Researcher: Which surface of this flavodoxin-like domain-containing protein from Selenomonadaceae does the 93-residue minibinder cover?

The target sequence is MRKWAVIYSSASGNTKTIAEEIADTAGADLFPIQNAPMDLSAYEVVALGYWIRRGAPDDRMKAYLPQVADARIVFFQTHGTDVGSEHAVTSFARAAYLLGEGCEILGTFSAQGKLAPALIERRKKSDPDDTHNSPEAQKRWVRAAEHPNEEDRAAAREFVHKMEHKMDLLEKFLKAQEAKKHAHG

The starting binder is MSEVLAFVIVQKKGGKYPFVASELLENESEALEMAARDLARYMRVGGVEPNKAIVATIDENGEAKAKEYDLSDPEDREKFKKEVGLKELEELE

Predicted starting complex, target first:
């Protein structure tokens, strides 16, 4: 297991739950965004976690990302049921663009979370004929309330192991390229 | 059993260093498709230029073979786009 840092920005606790699971699995140092270290040079992997706001990382994580440089990154993000897969994919690309120089993105992980209570209250008060308060929308609210659940936590644990395995493969690939070079050289 | 790494390398406009995203897949076809999806995602956000795609197959003995696409070359970029056939790439220059 490599040395990991997990840095997360959370509002409703969704991202925090996933961040804790990743940190426990990796044996990582865990930082809420307000305590994020400025010097990341001690870490072999930096996991950056945020919740999706309008197809992008939340404002606190957006402000931190440009300070992250010369690091190997994994991203993890949380979203509600009304955030389409397009927002999830676009959000990772926007996070990547905001990174400082010299970063490598090793992988990404998305998890569903519960909707913010204020948003649910607003939707309950809307016209029943509004698509945001339809019977289909109400079923999505119920499903979202179940998250993050044990399946999400298990997926977060598997993500850590997949990233460790990918790093082992990356090392093998680099060694194979060096060996091929010397064998013919 | 073989494992496949797909790399997408893009050059950030005004940046000194490229950044890289990688995916781990079970076969070359999936790896090529995922590399293309990653490229399309970065290009849609903007502010980057395509640089390279690499699909590296690593066998059970640790031996590696790689296919490499120079995405900065218009001819190679078109070949890559045609091999993948993804709609998302048709929207990019």
């Amino acid at each position: 297991m490599r040395k990991w840092a997990v840095i997360y920005s959370s509002a409703s606790g969704n991202t925090k739950t996933i961040a804790e699971e990743i940190a426990d699995t990796a044996g990582a140092d865990l930082f809420p965004i307000q305590n994020a270290p400025m010097d990341l040079s001690a870490y072999e992997v930096v996991a950056l976690g945020y919740w999706i706001r309008r197809g992008a990382p939340d404002d606190r994580m957006k402000a931190y990302l440009p300070q992250v440089a010369d690091a190997r990154i994994v991203f993890f993000q949380t979203h509600g049921t009304d955030v389409g897969s397009e927002h999830a994919v676009t959000s990772f690309a926007r996070a990547a663009y905001l990174l400082g120089e010299g970063c490598e993105i090793l992988g990404t992980f998305s998890a569903q979370g519960k909707l913010a209570p204020a948003l649910i209250e607003r939707r309950k008060k809307s016209d029943p004929d509004d698509t945001h308060n339809s019977p289909e929308a109400q079923k999505r609210w119920v499903r979202a309330a179940e998250h993050p659940n044990e399946e999400d936590r298990a997926a977060a644990r598997e993500f850590v192991h997949k990233m460790e395995h990918k790093m082992d493969l990356l090392e093998k690939f680099l060694k194979a390229q060096e060996a091929k070079k010397h064998a013919h050289g | 059993m073989s494992e496949v790494l797909a790399f997408v390398i893009v050059q950030k406009k005004g940046g000194k260093y490229p950044f890289v995203a990688s995916e781990l897949l079970e076969n070359e076809s999936e790896a090529l498709e995922m590399a293309a999806r990653d490229l399309a995602r970065y290009m849609r956000v903007g502010g980057v230029e395509p640089n390279k795609a690499i699909v590296a197959t690593i066998d059970e003995n640790g031996e590696a073979k790689a296919k490499e696409y120079d995405l900065s070359d218009p001819e190679d970029r078109e070949k890559f786009k045609k091999e993948v056939g993804l709609k998302e790439l048709e929207e990019l220059e």

Modeller: It covers two target helices, one carrying Ala93 and Tyr97, the other Leu169 and Phe173, and the neighboring loop from Leu99 to Leu106. The binder meets them with its strands and first helix. All structures and binding changes here are computed, not measured.

Researcher: The first step combines L5W and K12Y. What do those binder residues touch, and what happens?

Modeller: Both lie in the first strand. Leu5 rests against target Lys166, Leu169 and Leu170, while Lys12 lies along Tyr97 and hydrogen-bonds to the backbone of Tyr97 and Leu99. The variant is predicted to bind far worse, and its placement is uncertain. Crowding or lost hydrogen bonds could be responsible. The start remains the working design.

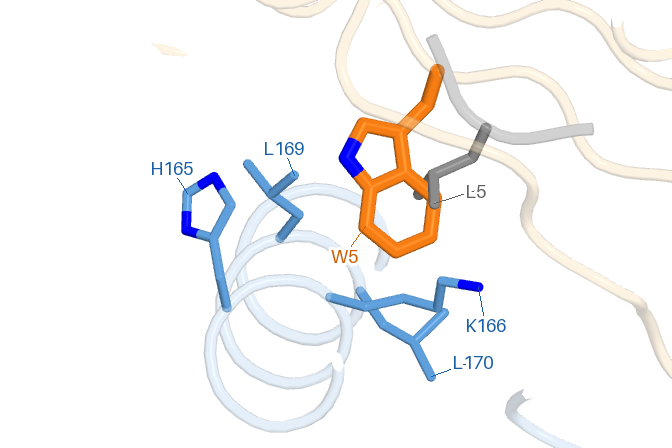
L5W beside target His165, Lys166, Leu169 and Leu170, with the old side chain gray, the new one orange and target residues blue. In every panel, a dashed line is a polar contact in that particular model; only those that persist from model to model count as bonds in the text.

Researcher: What about Y17K, where a loop tyrosine only grazes target Glu101 and Gly102?

Modeller: Computed binding goes up sharply, and this becomes the working design. Lys17 forms a salt bridge with target Asp70, settles against Glu101 and Gly102, and makes a backbone hydrogen bond to Glu101. Binder Val20 and Ser22 also gain hydrogen bonds to target Cys103 and Lys166, respectively. The charge pair probably anchors the loop.

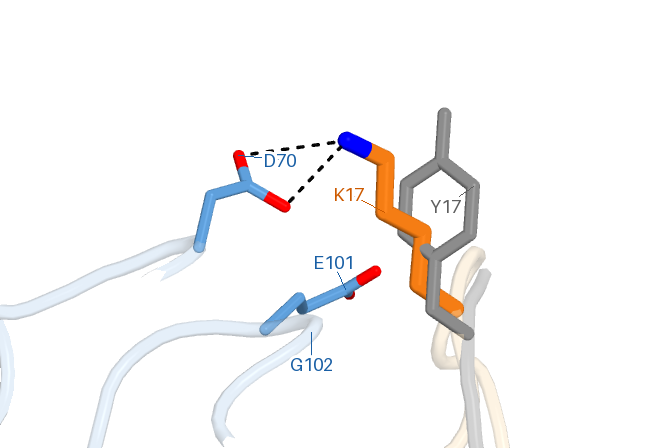
Y17K with target Asp70, Glu101 and Gly102.

Researcher: K12L changes only the lysine that bonds to the target backbone at Tyr97 and Leu99. How does it fare?

Modeller: The modelled interaction gets much weaker, with no reliable docking arrangement, so Lys12 stays. Leucine offers hydrocarbon but no side-chain hydrogen-bond donor, which suggests that the lysine's amino group matters.

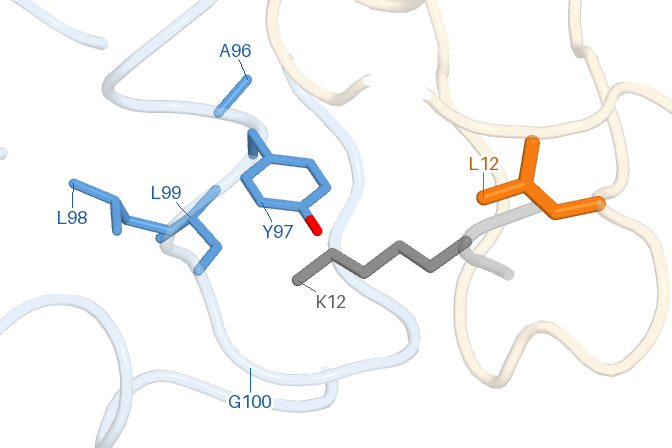
K12L laid onto the earlier design's pose, near target Tyr97, Leu98 and Leu99.

Researcher: In the binder's first helix, Tyr42 covers target Ala93 and Ala96. What does Y42I do?

Modeller: It is predicted to weaken binding greatly and is dropped. Ile42 makes no consistent contact with the target. Alanines barely project from their helix, so reaching them probably takes something as long as tyrosine.

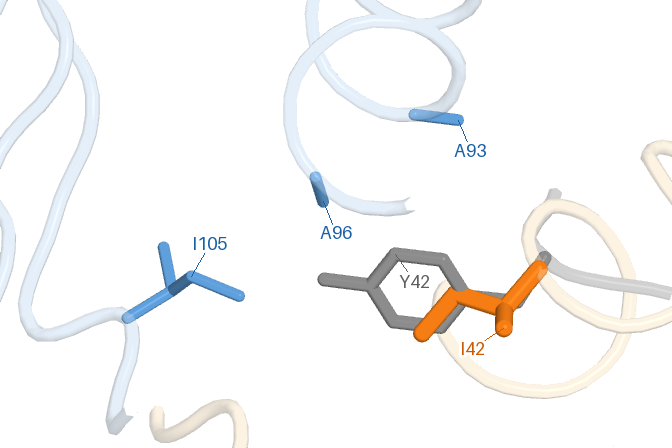
Y42I with target Ala93, Ala96 and Ile105.

Researcher: And L5P with R41M? Leu5 meets target Lys166, Leu169 and Leu170, and Arg41, in the helix, meets Val89.

Modeller: The pair is computed to be highly unfavorable and is set aside. The binder cannot be placed with confidence. Proline lacks the backbone NH used in strand pairing and may disturb the sheet, though methionine's share is unknown.

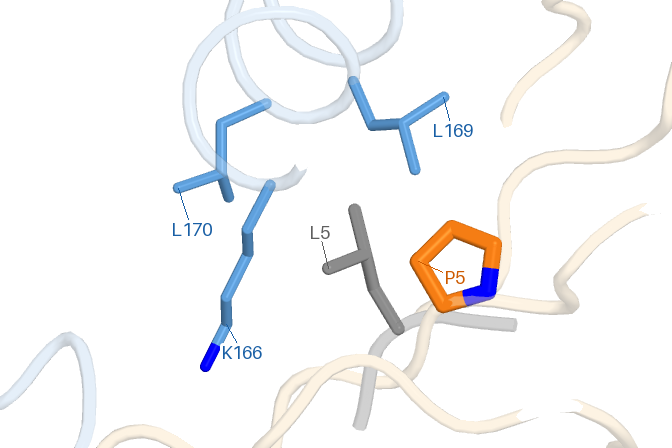
L5P superimposed on the earlier design's pose, with target Lys166, Leu169 and Leu170.

Researcher: What of V20L with R41V? Val20, in the second strand, pairs its backbone with target Cys103 and Ile105, and Arg41 touches Val89.

Modeller: Computed binding goes down, so neither is kept. Leu20 preserves the pairing and adds contact with target Glu104, while Val41 touches Val89 and Thr90. These contacts don't explain the decline, and neither mutation can be singled out.

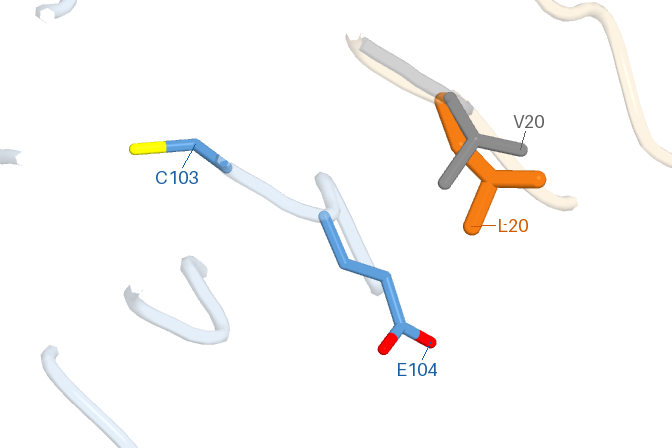
V20L with target Cys103 and Glu104.

Researcher: Further along that strand, Leu24 leans on target Lys166 and Leu169. How does L24D compare?

Modeller: It is predicted to bind worse, and leucine stays. Asp24 still touches Lys166, without a salt bridge, but loses Leu169. Binder Arg41 gains contact with target Ala93, apparently too little to offset the lost hydrophobic packing.

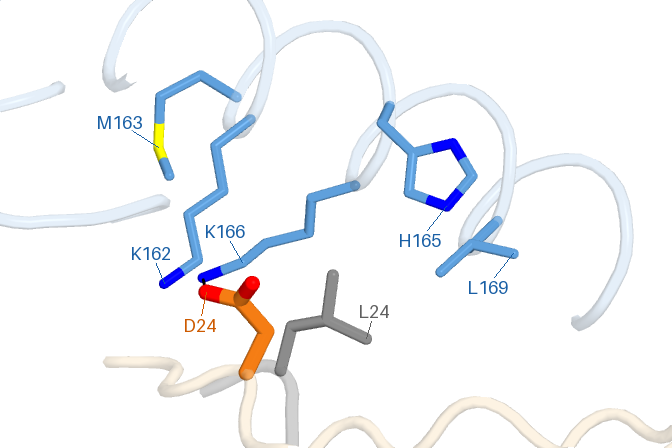
L24D near target His165, Lys166 and Leu169.

Researcher: Ile58, in the third strand, also touches target Leu169. What happens with I58K?

Modeller: The modelled interaction gets far weaker, and the mutation is dropped. There is no dependable pose to inspect, but burying a charge beside a leucine would plausibly be costly.

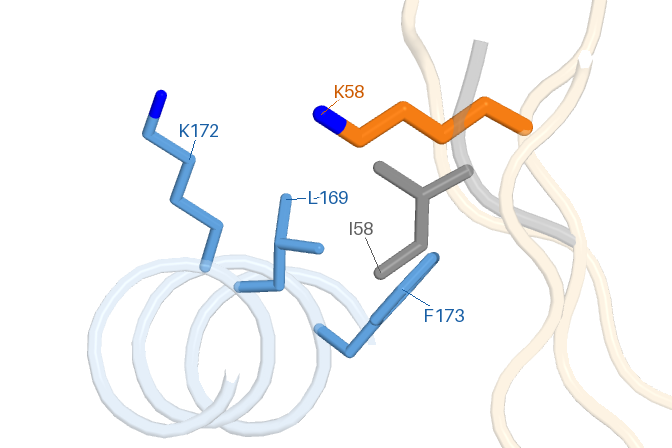
I58K with target Leu169, Lys172 and Phe173.

Researcher: K17N replaces the lysine that pairs with target Asp70 and lies against Glu101 and Gly102. What is the result?

Modeller: It is predicted to weaken binding, so Lys17 remains. Asn17 retains only the backbone hydrogen bond to Glu101. Since neither tyrosine nor asparagine matches lysine, reach and positive charge seem to count here.

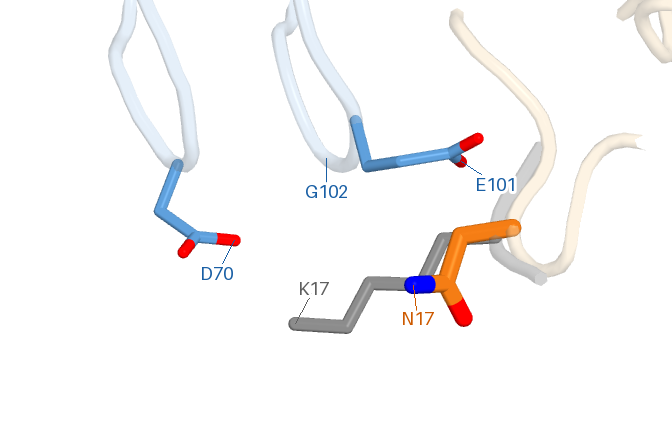
K17N with target Asp70, Glu101 and Gly102.

Researcher: In the working design, Phe19 of the second strand just brushes target Ala96 and Cys103. And with F19L?

Modeller: That variant is predicted to bind better and becomes the working design. Leu19 nestles against target Ala96 and Ile105. The smaller, more flexible side chain probably fits this hydrophobic spot more closely than a flat ring.

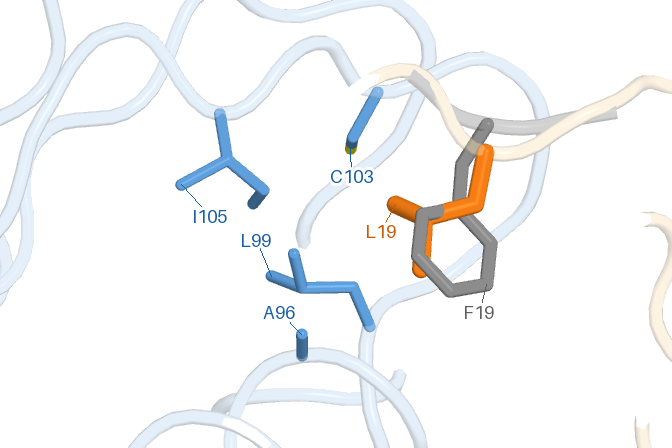
F19L with target Ala96, Leu99, Cys103 and Ile105.

Researcher: Ala56, in the third strand, sits against target Phe173. What does A56Y give?

Modeller: Computed binding goes down steeply, and alanine stays. Tyr56 still touches Phe173, but binder Ala21 loses target Ile105 while binder Ile58 picks up Lys172. The bulky ring may be shifting the sheet from its seat.

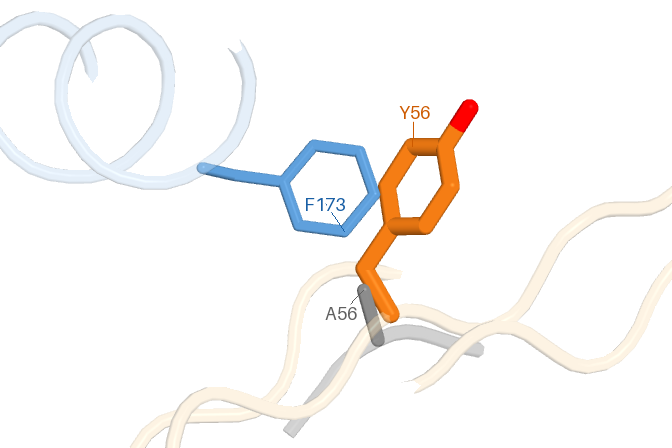
A56Y with target Phe173.

Researcher: The next step joins V48F and A64V. Val48, in the third strand, touches target Tyr97. Ala64, in the fourth, touches Phe173 and makes a backbone hydrogen bond to Lys180.

Modeller: The modelled interaction gets stronger, and both enter the working design. Phe48 stays on Tyr97, while Val64 spans target Phe173 and Ala176 without the Lys180 bond. Binder Leu19 loses target Ala96, and Ala21 loses Ile105. Added hydrophobic coverage may outweigh those losses, but this step alone cannot say which mutation helps.

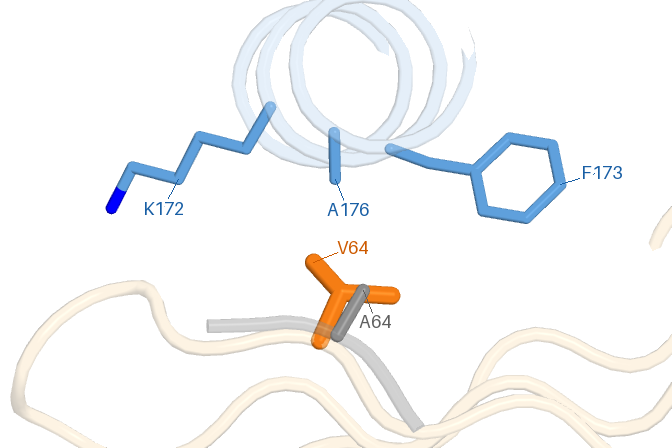
A64V with target Lys172, Phe173 and Ala176.

Researcher: What about N51K, at a third-strand position with no consistent target contact?

Modeller: Computed binding is essentially unchanged, and Asn51 stays. Lys51 finds no lasting partner either, which probably explains it. Binder Val20 loses a contact with target Glu104, at no evident cost.

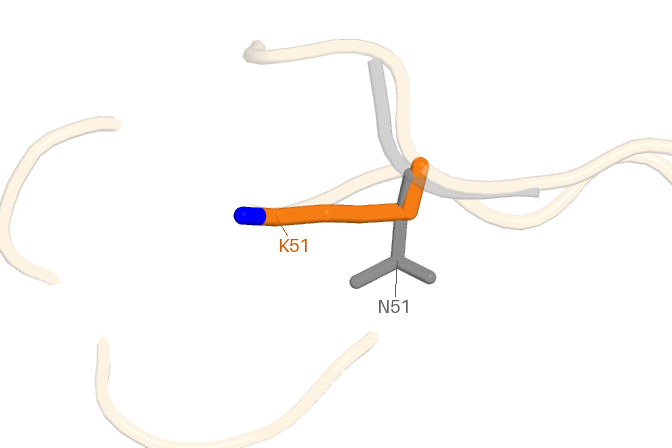
N51K, with no target residue near enough to draw.

Researcher: Binder Arg41 now forms a salt bridge with target Glu86 as well as touching Val89. How does R41N do?

Modeller: It is predicted to bind about equally well, and the working design keeps arginine. Asn41 retains Val89 but not the salt bridge, and binder Val20 again loses target Glu104. This charge pair seems to add little, perhaps because water competes for it.

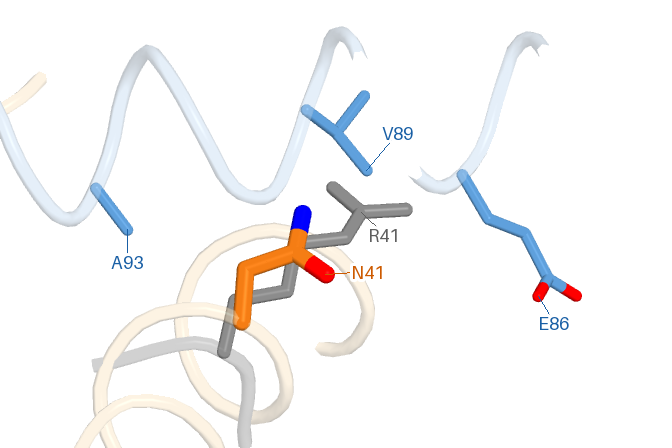
R41N with target Glu86, Val89 and Ala93.

Researcher: And L5M with G47L? Leu5 contacts target Lys166, Leu169 and Leu170, and Gly47, in a loop, skims Tyr97.

Modeller: Together they are computed to be unfavorable, and neither is carried forward. Met5 keeps the same partners, and Leu47 rests on Tyr97. Binder Lys13 gains a backbone hydrogen bond to Tyr97, and Arg44 and Val45 reach target Thr90. However, binder Glu3 loses its hydrogen bond and packing with target His165, and Lys17 its packing with Glu101. A shift may trade away more useful contacts, with either mutation as the cause.

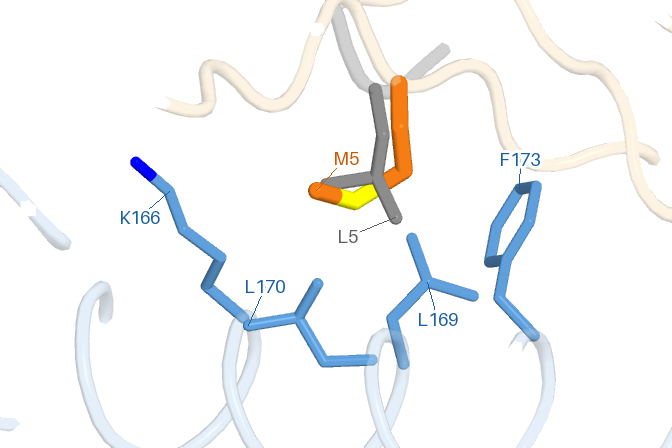
L5M with target Lys166, Leu169, Leu170 and Phe173.

Researcher: Val45, in the binder's helix, meets target Ala93 and Arg94. What follows from V45T?

Modeller: The modelled interaction holds roughly steady, and valine stays. Thr45 keeps Ala93 but loses Arg94. Threonine has nearly valine's shape, which may be enough here.

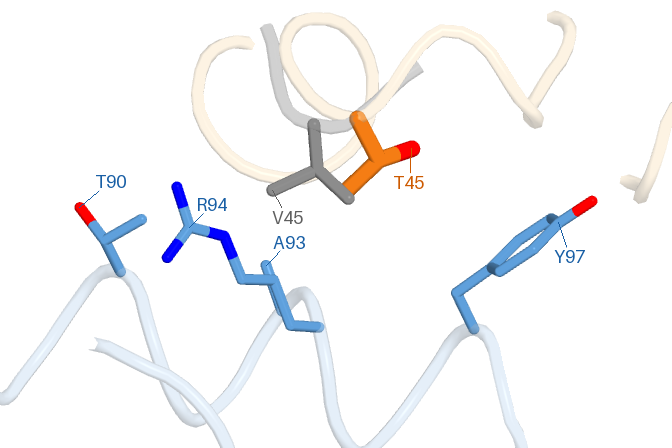
V45T with target Thr90, Ala93, Arg94 and Tyr97.

Researcher: F48V restores valine where the binder's phenylalanine touches target Tyr97. What changes?

Modeller: Computed binding stays about level, so the working design retains Phe48. Val48 still touches Tyr97. Binder Leu19 regains target Ala96 but loses Cys103, and Ala21 regains Ile105. Because Val64 remains in this variant, the earlier paired gain appears to come mainly from A64V.

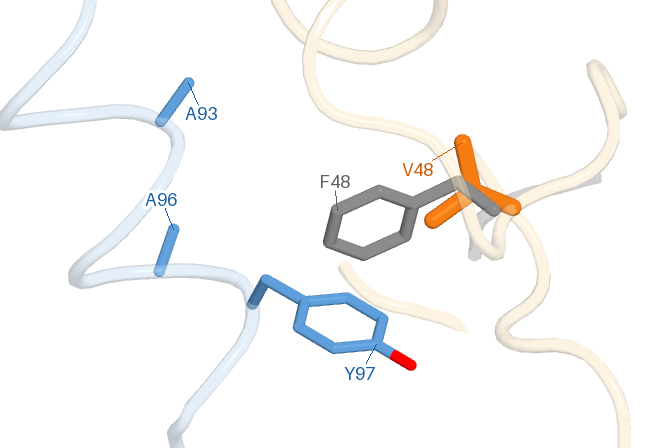
F48V with target Ala93, Ala96 and Tyr97.

Researcher: Which design is best overall?

Modeller: The one carrying Y17K, F19L, V48F and A64V. It is predicted to bind far better than the start, with a confidently modelled interface.

Its sequence is MSEVLAFVIVQKKGGKKPLVASELLENESEALEMAARDLARYMRVGGFEPNKAIVATIDENGEVKAKEYDLSDPEDREKFKKEVGLKELEELE

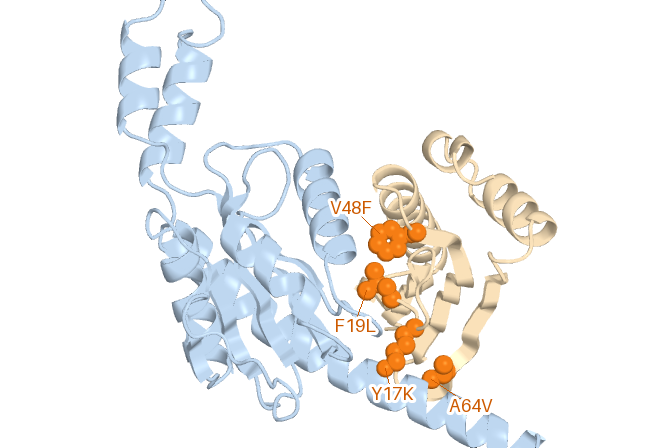
The whole final complex, with the target pale blue, the binder pale orange and side chains that differ from the start as orange spheres.

Researcher: So what does this target want from a binder?

Modeller: The predictions favor lysine at binder position 17 to reach target Asp70, and at 12 to bond with the backbone of Tyr97 and Leu99. Nearby, binder Val20 pairs its backbone with the target loop, and leucine suits position 19 better than phenylalanine. Binder Tyr42 supplies the reach to cover target Ala93 and Ala96.

Over target Leu169 and Phe173, they favor hydrophobic side chains of fitting size: Leu24, Ile58, a small Ala56 and Val64. Leu5 belongs to that patch too, though it is only ever changed alongside another residue. Positions 41, 45, 48 and 51 each tolerate the single substitution tried.

The predictions argue against aspartate at 24, lysine at 58, a large ring at 56, a shorter side chain at 42, and giving up either Lys12 or Lys17.